# Mutations in a nanobody designed against an MPN domain

The target was an MPN domain-containing protein from Methanomassiliicoccales.

Target sequence: MLKRVKGIDRSLMEMVNQAARDSLPNEFMAMLRAEEGVVSELLLVPGTLQGNDSVLVMLHMLPIDYTVVGTIHSHPGYSNRPSRQDLELFRRYGMIHIITCLPYDEHSWQAYDHQGLSIELPVVDL

Starting nanobody, numbered sequentially along the chain: EVKLVESGGGLVQPGGSLRLSCAASGSISGFDSMGWYRQTPGKQRDLVADIADSGSTYYGDSVKGRFTISRDNTKNTVYLQMNSLKPEDTAVYYCYGVDDDNTQYWGQGTQVTVSS

Predicted starting complex, target first:
Amino acid sequence: MLKRVKGIDRSLMEMVNQAARDSLPNEFMAMLRAEEGVVSELLLVPGTLQGNDSVLVMLHMLPIDYTVVGTIHSHPGYSNRPSRQDLELFRRYGMIHIITCLPYDEHSWQAYDHQGLSIELPVVDL
Amino acid sequence: EVKLVESGGGLVQPGGSLRLSCAASGSISGFDSMGWYRQTPGKQRDLVADIADSGSTYYGDSVKGRFTISRDNTKNTVYLQMNSLKPEDTAVYYCYGVDDDNTQYWGQGTQVTVSS
């Protein structure tokens, strides 16, 4: 039985939106960890200095366990819809994907499955 | 490839006004977002103002109430009306757009200098 993700921690989502604002015009990106079905931690993707650092390389350096469930990133405009490049990322890197956008508030983000279809992801208080 | 070209920069006294224009070489109706960033030497570009295709606007805290962004899709142009200018507004101002596939477009920049 696959472990179901049932929610995301409010404080985590608030932290992401602040990091996204601080990253503009660059995108913020991280991996998501869940415990007991709640997304509650970020695994940061280090900034690339040079060379072939990629999300694929970062996945080889992360703990390989069921707690890493997907990705989160920001768009610098008003759309939280996946780009074509985002859809390729979603197919490869987990089951749950979140995009946030301007104005980076509680209404600015959307969750997606690995195929890029919108899903509901309730906000919870841990 | 859409190109963005800024105009309207210049030298102005504190308390004065300028109107920046950004003309696109093609239709901007495919852009989810257009706006303005500014940059001073040695710093990252800071968001000044952004306007969605829907007409929703977003302003940086330091310019709220003083600057107004608008968008004219029939002229493929976005405008920034800058009032009550302060020396702190001195920067290179870049036009910026994001299309429906999250591709970013940048202008070359126009200098705004606020000085007595």
């Amino acid at each position: 039985m696959l472990k179901r993700v049932k929610g995301i921690d409010r404080s985590l989502m608030e932290m992401v939106n602040q990091a996204a604002r601080d990253s503009l015009p660059n995108e913020f990106m991280a991996m998501l960890r869940a415990e007991e079905g709640v997304v509650s931690e970020l695994l940061l993707v280090p900034g690339t200095l040079q060379g072939n650092d990629s999300v694929l390389v970062m996945l080889h350096m992360l703990p390989i366990d069921y707690t890493v469930v997907g990705t989160i990133h920001s768009h610098p405009g008003y759309s939280n819809r996946p780009s074509r490049q985002d859809l390729e990322l979603f197919r490869r890197y987990g089951m749950i994907h979140i995009i946030t956008c301007l104005p980076y508030d509680e209404h600015s983000w959307q969750a997606y499955d690995h195929q890029g279809l919108s899903i509901e992801l309730p906000v919870v208080d841990l | 490839e859409v190109k963005l070209v800024e105009s309207g920069g210049g030298l102005v006294q504190p308390g004065g006004s300028l109107r920046l224009s950004c003309a696109a070489s093609g239709s901007i109706s495919g852009f989810d977002s257009m706006g303005w960033y500014r940059q001073t030497p040695g710093k990252q570009r800071d968001l000044v103002a952004d306007i969605a295709d829907s007409g929703s606007t977003y302003y940086g805290d330091s310019v709220k109430g003083r600057f107004t962004i608008s968008r004219d899709n029939t002229k493929n142009t976005v405008y920034l009306q800058m009032n009550s200018l302060k020396p702190e507004d001195t920067a290179v101002y870049y036009c910026y757009g994001v299309d429906d596939d999250n591709t970013q477009y940048w202008g070359q920049g126009t200098q705004v200098t606020v000085s007595s």

All structures and binding outcomes described here were computed rather than measured.

Step 1. Gly30Arg and Asp32His altered the binder's CDR1. Gly30 had no lasting contact, while Asp32 lay against target Ser79 and formed a salt bridge with Arg81. The variant was predicted to bind worse and was dropped. Arg30 found no partner, His32 rested on target Gly77 and Ser79 without the salt bridge, and binder Asp101 lost contact with target Ser83 and the Arg84 backbone. Added positive charge near Arg81 may have been unfavorable.

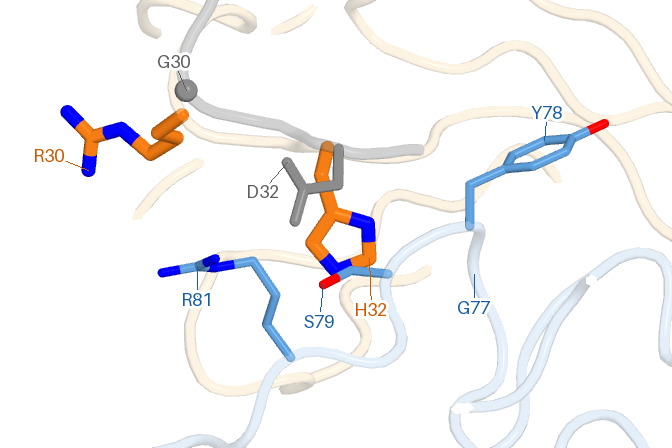
Asp32His and Gly30Arg with target Gly77, Tyr78, Ser79 and Arg81, showing old side chains in gray, new ones in orange and target residues in blue. Dashes in these pictures mark polar contacts in a single prediction; only those that persist from model to model count as bonds in the text.

Step 2. Ser33Leu replaced a small CDR1 residue that sat against target Gly77. Once it was introduced, the predicted interaction weakened sharply, and no reliable pose emerged. Glycine lets a partner come very near the backbone, so there was probably too little room for leucine.

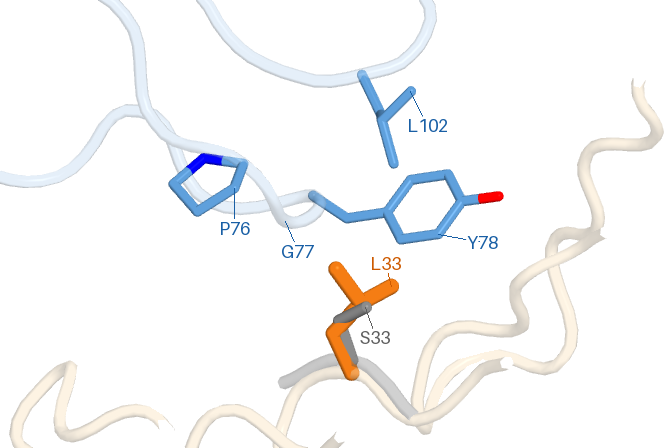
Ser33Leu laid onto the earlier design's pose, with target Pro76, Gly77, Tyr78 and Leu102.

Step 3. Thr57Leu changed a CDR2 residue that grazed target Tyr78. Asp101Trp changed a CDR3 residue that met target Ser83 and Arg84, holding the arginine by a salt bridge and a hydrogen bond to its backbone. The pair greatly weakened predicted binding and left the pose uncertain. Losing the acidic partner of Arg84 was the likelier cause, though neither mutation was tested alone.

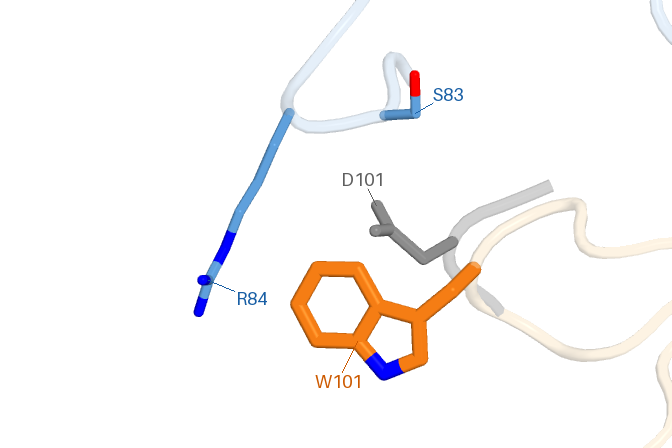
Asp101Trp with target Ser83 and Arg84.

Step 4. Ala52Glu in CDR2 and Tyr96Asp in CDR3 replaced residues that lay against target Tyr78 and Pro76, respectively. This variant was discarded, with much poorer predicted binding and no dependable pose. Both mutations put a carboxylate beside a largely nonpolar ring, where the cost of shedding water might have gone unrepaid.

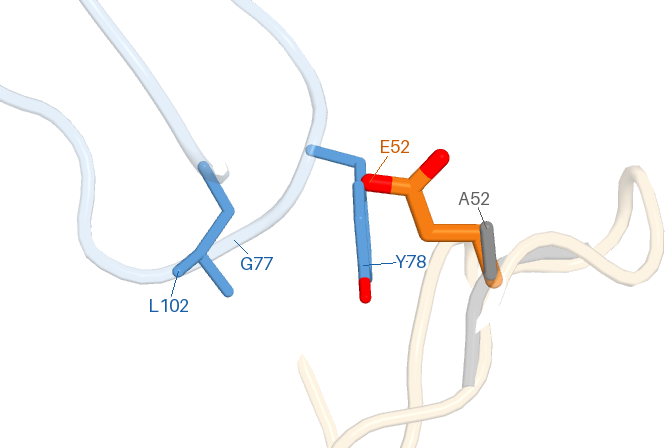
Ala52Glu laid onto the earlier design's pose, with target Gly77, Tyr78 and Leu102.

Step 5. Asp32Asn neutralized the CDR1 residue that met target Ser79 and Arg81, and Thr103Asn changed a CDR3 residue with no regular contact. With both in place, the predicted interaction strengthened, and the variant became the current lead. Asn32 hydrogen-bonded to the target's Tyr78 backbone, and binder Val98 settled against Pro76 and Gly77, while Asn103 remained unengaged. An amide can donate a hydrogen bond where a carboxylate cannot, which may explain the gain, although Thr103Asn could have contributed. The Arg81 salt bridge and the same Asp101 contacts were lost as in step 1, so those losses alone probably did not explain that earlier decline.

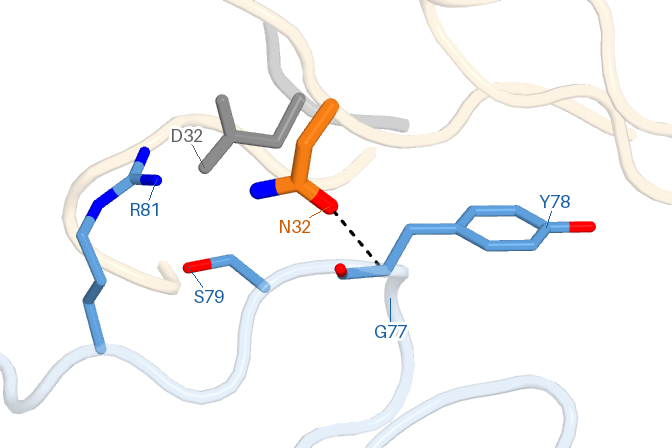
Asp32Asn with target Gly77, Tyr78, Ser79 and Arg81.

Step 6. Ser56Leu enlarged a CDR2 residue that only brushed target Tyr78. It left predicted binding essentially as it was and was not retained. Leu56 did lie against the tyrosine, but this contact, perhaps too exposed to solvent, brought no evident benefit.

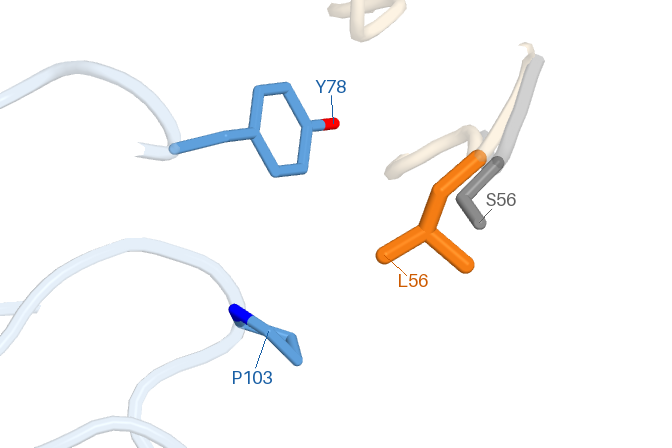
Ser56Leu with target Tyr78 and Pro103.

Step 7. Tyr96His and Val98Asp both altered CDR3. In the current lead, Tyr96 rested on target Pro25, and Val98 covered Pro76 and Gly77. The variant was predicted to bind far worse and was set aside. His96 made no lasting contact and Asp98 kept only Gly77, although binder Leu47 now reached target Leu24. Uncovering both prolines and placing a charge against the loop plausibly outweighed that addition.

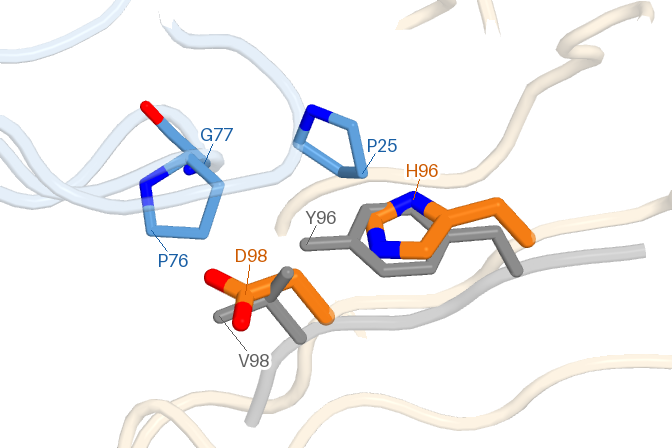
Val98Asp and Tyr96His with target Pro25, Pro76 and Gly77.

Step 8. Asn32Asp reverted the CDR1 residue that hydrogen-bonded to the target's Tyr78 backbone, and Asp100Pro replaced a CDR3 residue with no stable contact. After these mutations, the modelled interaction weakened markedly. Asp32 only skimmed target Ser79, binder Ser33 came away from Gly77, and Pro100 gained no partner. The result was consistent with a useful role for the Asn32 amide, but proline might also have distorted CDR3.

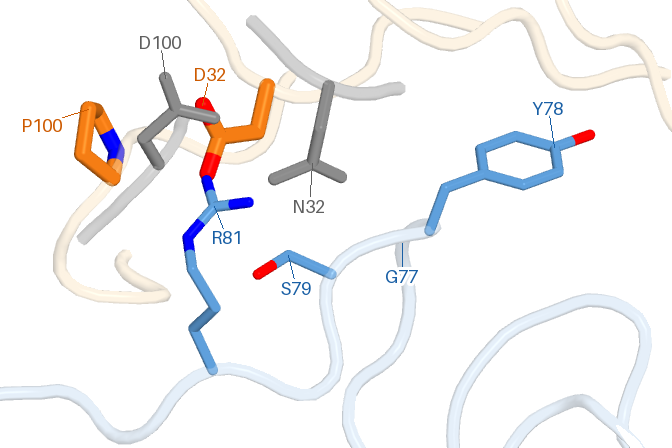
Asn32Asp and Asp100Pro with target Gly77, Tyr78, Ser79 and Arg81.

Step 9. Asp50Glu lengthened a CDR2 residue that hydrogen-bonded to target Tyr78 and lay against both it and Leu102. Asp100Lys reversed a CDR3 charge that had no steady partner. Together they severely weakened predicted binding, leaving no credible pose. A longer acid may have fitted badly between these hydrophobic side chains, though the lysine's share remained unknown.

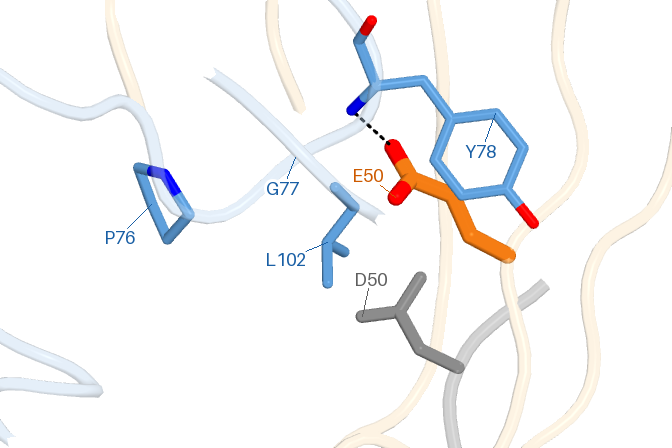
Asp50Glu with target Pro76, Gly77, Tyr78 and Leu102.

Step 10. Asn32Trp replaced the CDR1 amide bonded to the target's Tyr78 backbone. The variant was dropped, as predicted binding fell steeply and the complex could not be placed reliably. The indole was probably too bulky to reproduce the close polar contact made by asparagine.

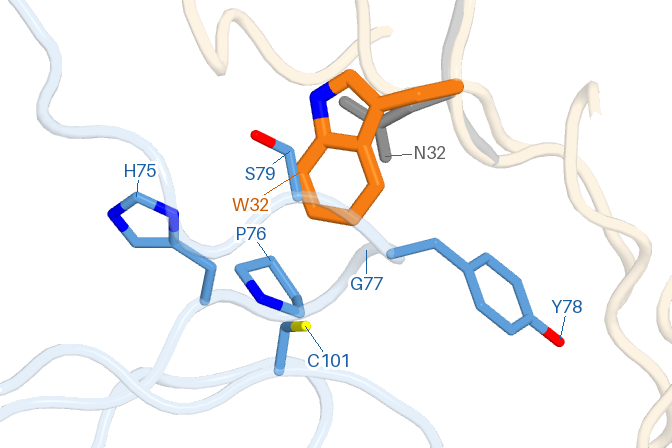
Asn32Trp laid onto the earlier design's pose, with target His75, Pro76, Gly77, Tyr78, Ser79 and Cys101.

Step 11. Tyr58Arg changed a CDR2 residue lying on target Leu102 and Pro103. Gln104Ser shortened a CDR3 residue that hydrogen-bonded to the target's Pro25 backbone and touched Pro76. Once both were introduced, the predicted interaction became far weaker, with no trustworthy pose. Arginine may have suited the nonpolar patch poorly, and serine was probably too short to reach the backbone. Either could have accounted for the loss.

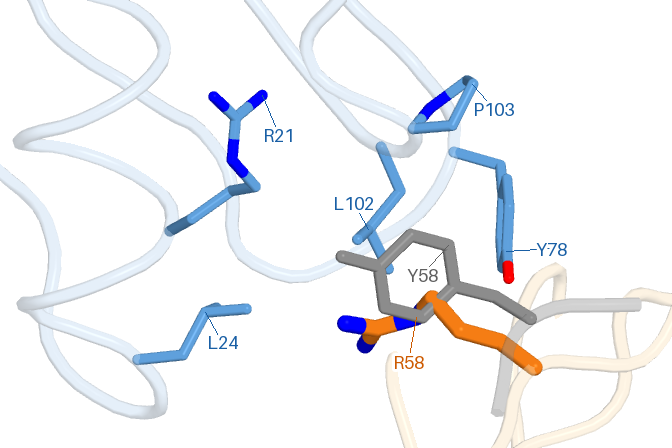
Tyr58Arg with target Arg21, Leu24, Tyr78, Leu102 and Pro103.

Step 12. Ile51Thr altered a CDR2 residue at the fringe of target Tyr78, and Tyr96Leu replaced the CDR3 ring resting on Pro25. The pair left predicted binding about the same, and the current lead stood. Thr51 and Leu96 touched those respective residues only lightly. The ring at position 96 therefore seemed dispensable, shifting suspicion in steps 4 and 7 toward the polar replacements at this position or the mutations that accompanied them.

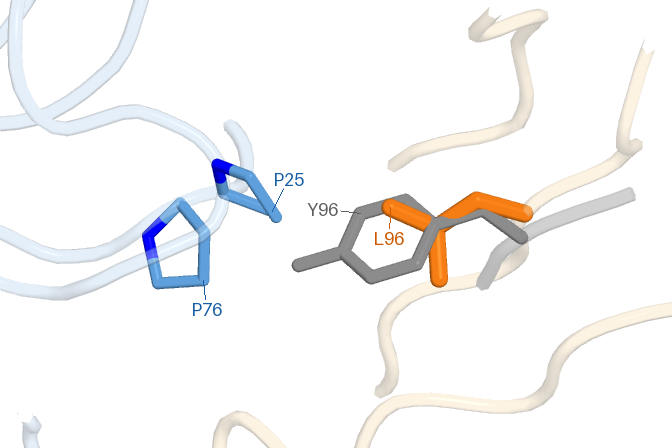
Tyr96Leu with target Pro25 and Pro76.

Step 13. Gln104Leu removed the CDR3 amide that bonded to the target's Pro25 backbone and lay against Pro76. The variant was predicted to bind much worse and was discarded. Leu104 kept the Pro76 contact but could not form the hydrogen bond. Because this mutation stood alone, it pointed to that bond as an important anchor, and suggested that Gln104Ser could have sufficed for the decline in step 11.

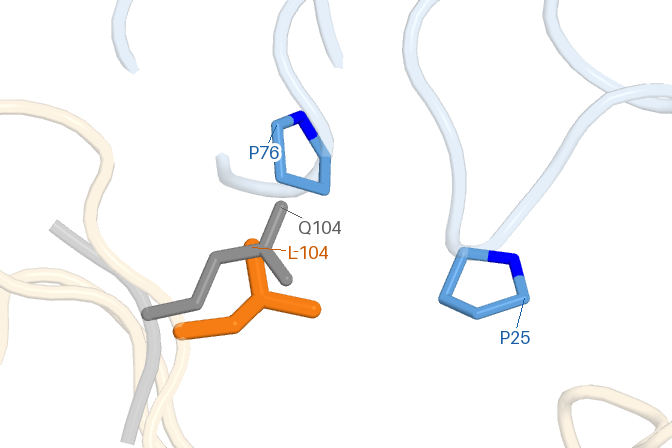
Gln104Leu with target Pro25 and Pro76.

Step 14. Asp50Val replaced the CDR2 acid that hydrogen-bonded to target Tyr78 and contacted both it and Leu102. With valine in place, the predicted interaction strengthened, and this variant became the current lead. Val50 gave up the hydrogen bonds but stayed against both residues. Around target Tyr78, binder Ser33 traded its packing there and on Gly77 for a hydrogen bond to the tyrosine's backbone, Ser56 moved into contact, and the Thr57 backbone gained a hydrogen bond. Binder Tyr37 lost contact with target Leu24. A compact nonpolar residue probably suited this site better than either acid, letting the tyrosine settle among other partners.

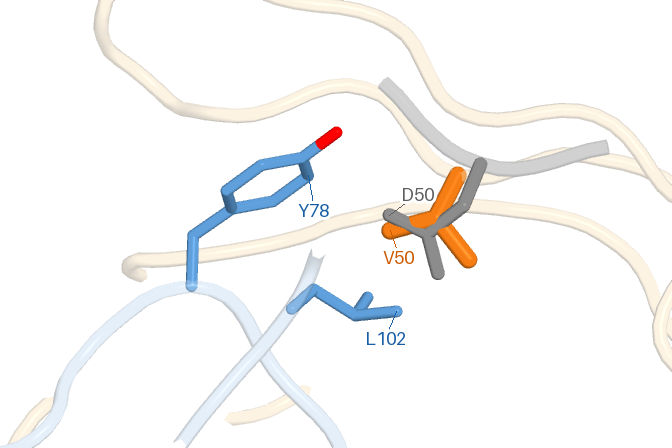
Asp50Val with target Tyr78 and Leu102.

Step 15. Tyr58Ile changed the CDR2 residue that covered target Tyr78, Leu102 and Pro103 and bonded to Tyr78 through its own backbone. The mutation left predicted binding roughly unchanged and was not adopted. Ile58 kept the backbone bond and the Leu102 contact, and met target Arg21 instead of the Tyr78 and Pro103 rings. A nonpolar side chain apparently sufficed without being aromatic.

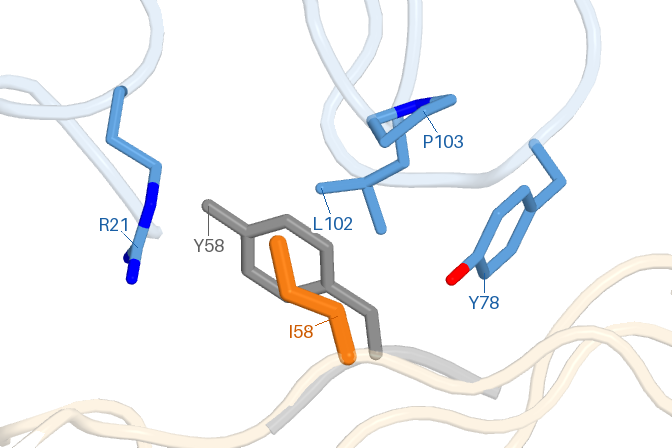
Tyr58Ile with target Arg21, Tyr78, Leu102 and Pro103.

The best design came from step 14 and carried Asp32Asn, Asp50Val and Thr103Asn. It was predicted to bind far better than the starting nanobody, with a confidently modelled interface.

Final sequence: EVKLVESGGGLVQPGGSLRLSCAASGSISGFNSMGWYRQTPGKQRDLVAVIADSGSTYYGDSVKGRFTISRDNTKNTVYLQMNSLKPEDTAVYYCYGVDDDNNQYWGQGTQVTVSS

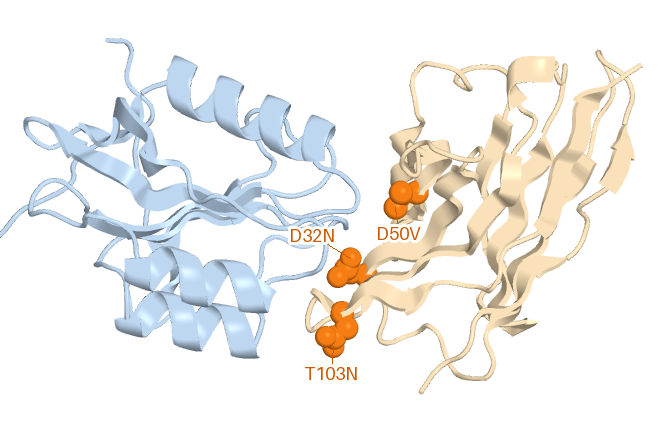
The final complex, with the target in pale blue, the binder in pale orange and side chains that differ from the start as orange spheres.

The predictions favored a binder built around target Tyr78. Small polar residues, Asn32 and Ser33, bonded to its backbone, compact nonpolar Val50 and Ala52 lay against it, and the binder backbone at positions 57 and 58 supplied further hydrogen bonds. A hydrophobic side chain at position 58 covered target Leu102. In CDR3, the models favored Gln104 for the target's Pro25 backbone and, on less direct evidence, nonpolar Val98 over Pro76 and Gly77 and acidic Asp101 opposite Arg84. Binder Asn102 bonded to target Glu27 and His75, and framework Tyr37 and Trp106 rested on Pro25, but these three were never varied.

The clearest things to avoid were bulk at binder positions 32 and 33, an acid at 50 and loss of the amide at 104. Charges at 52, 58, 96 or 98 also appeared unfavorable, though only in paired mutations. Extra hydrophobic contact at position 56 brought no predicted gain.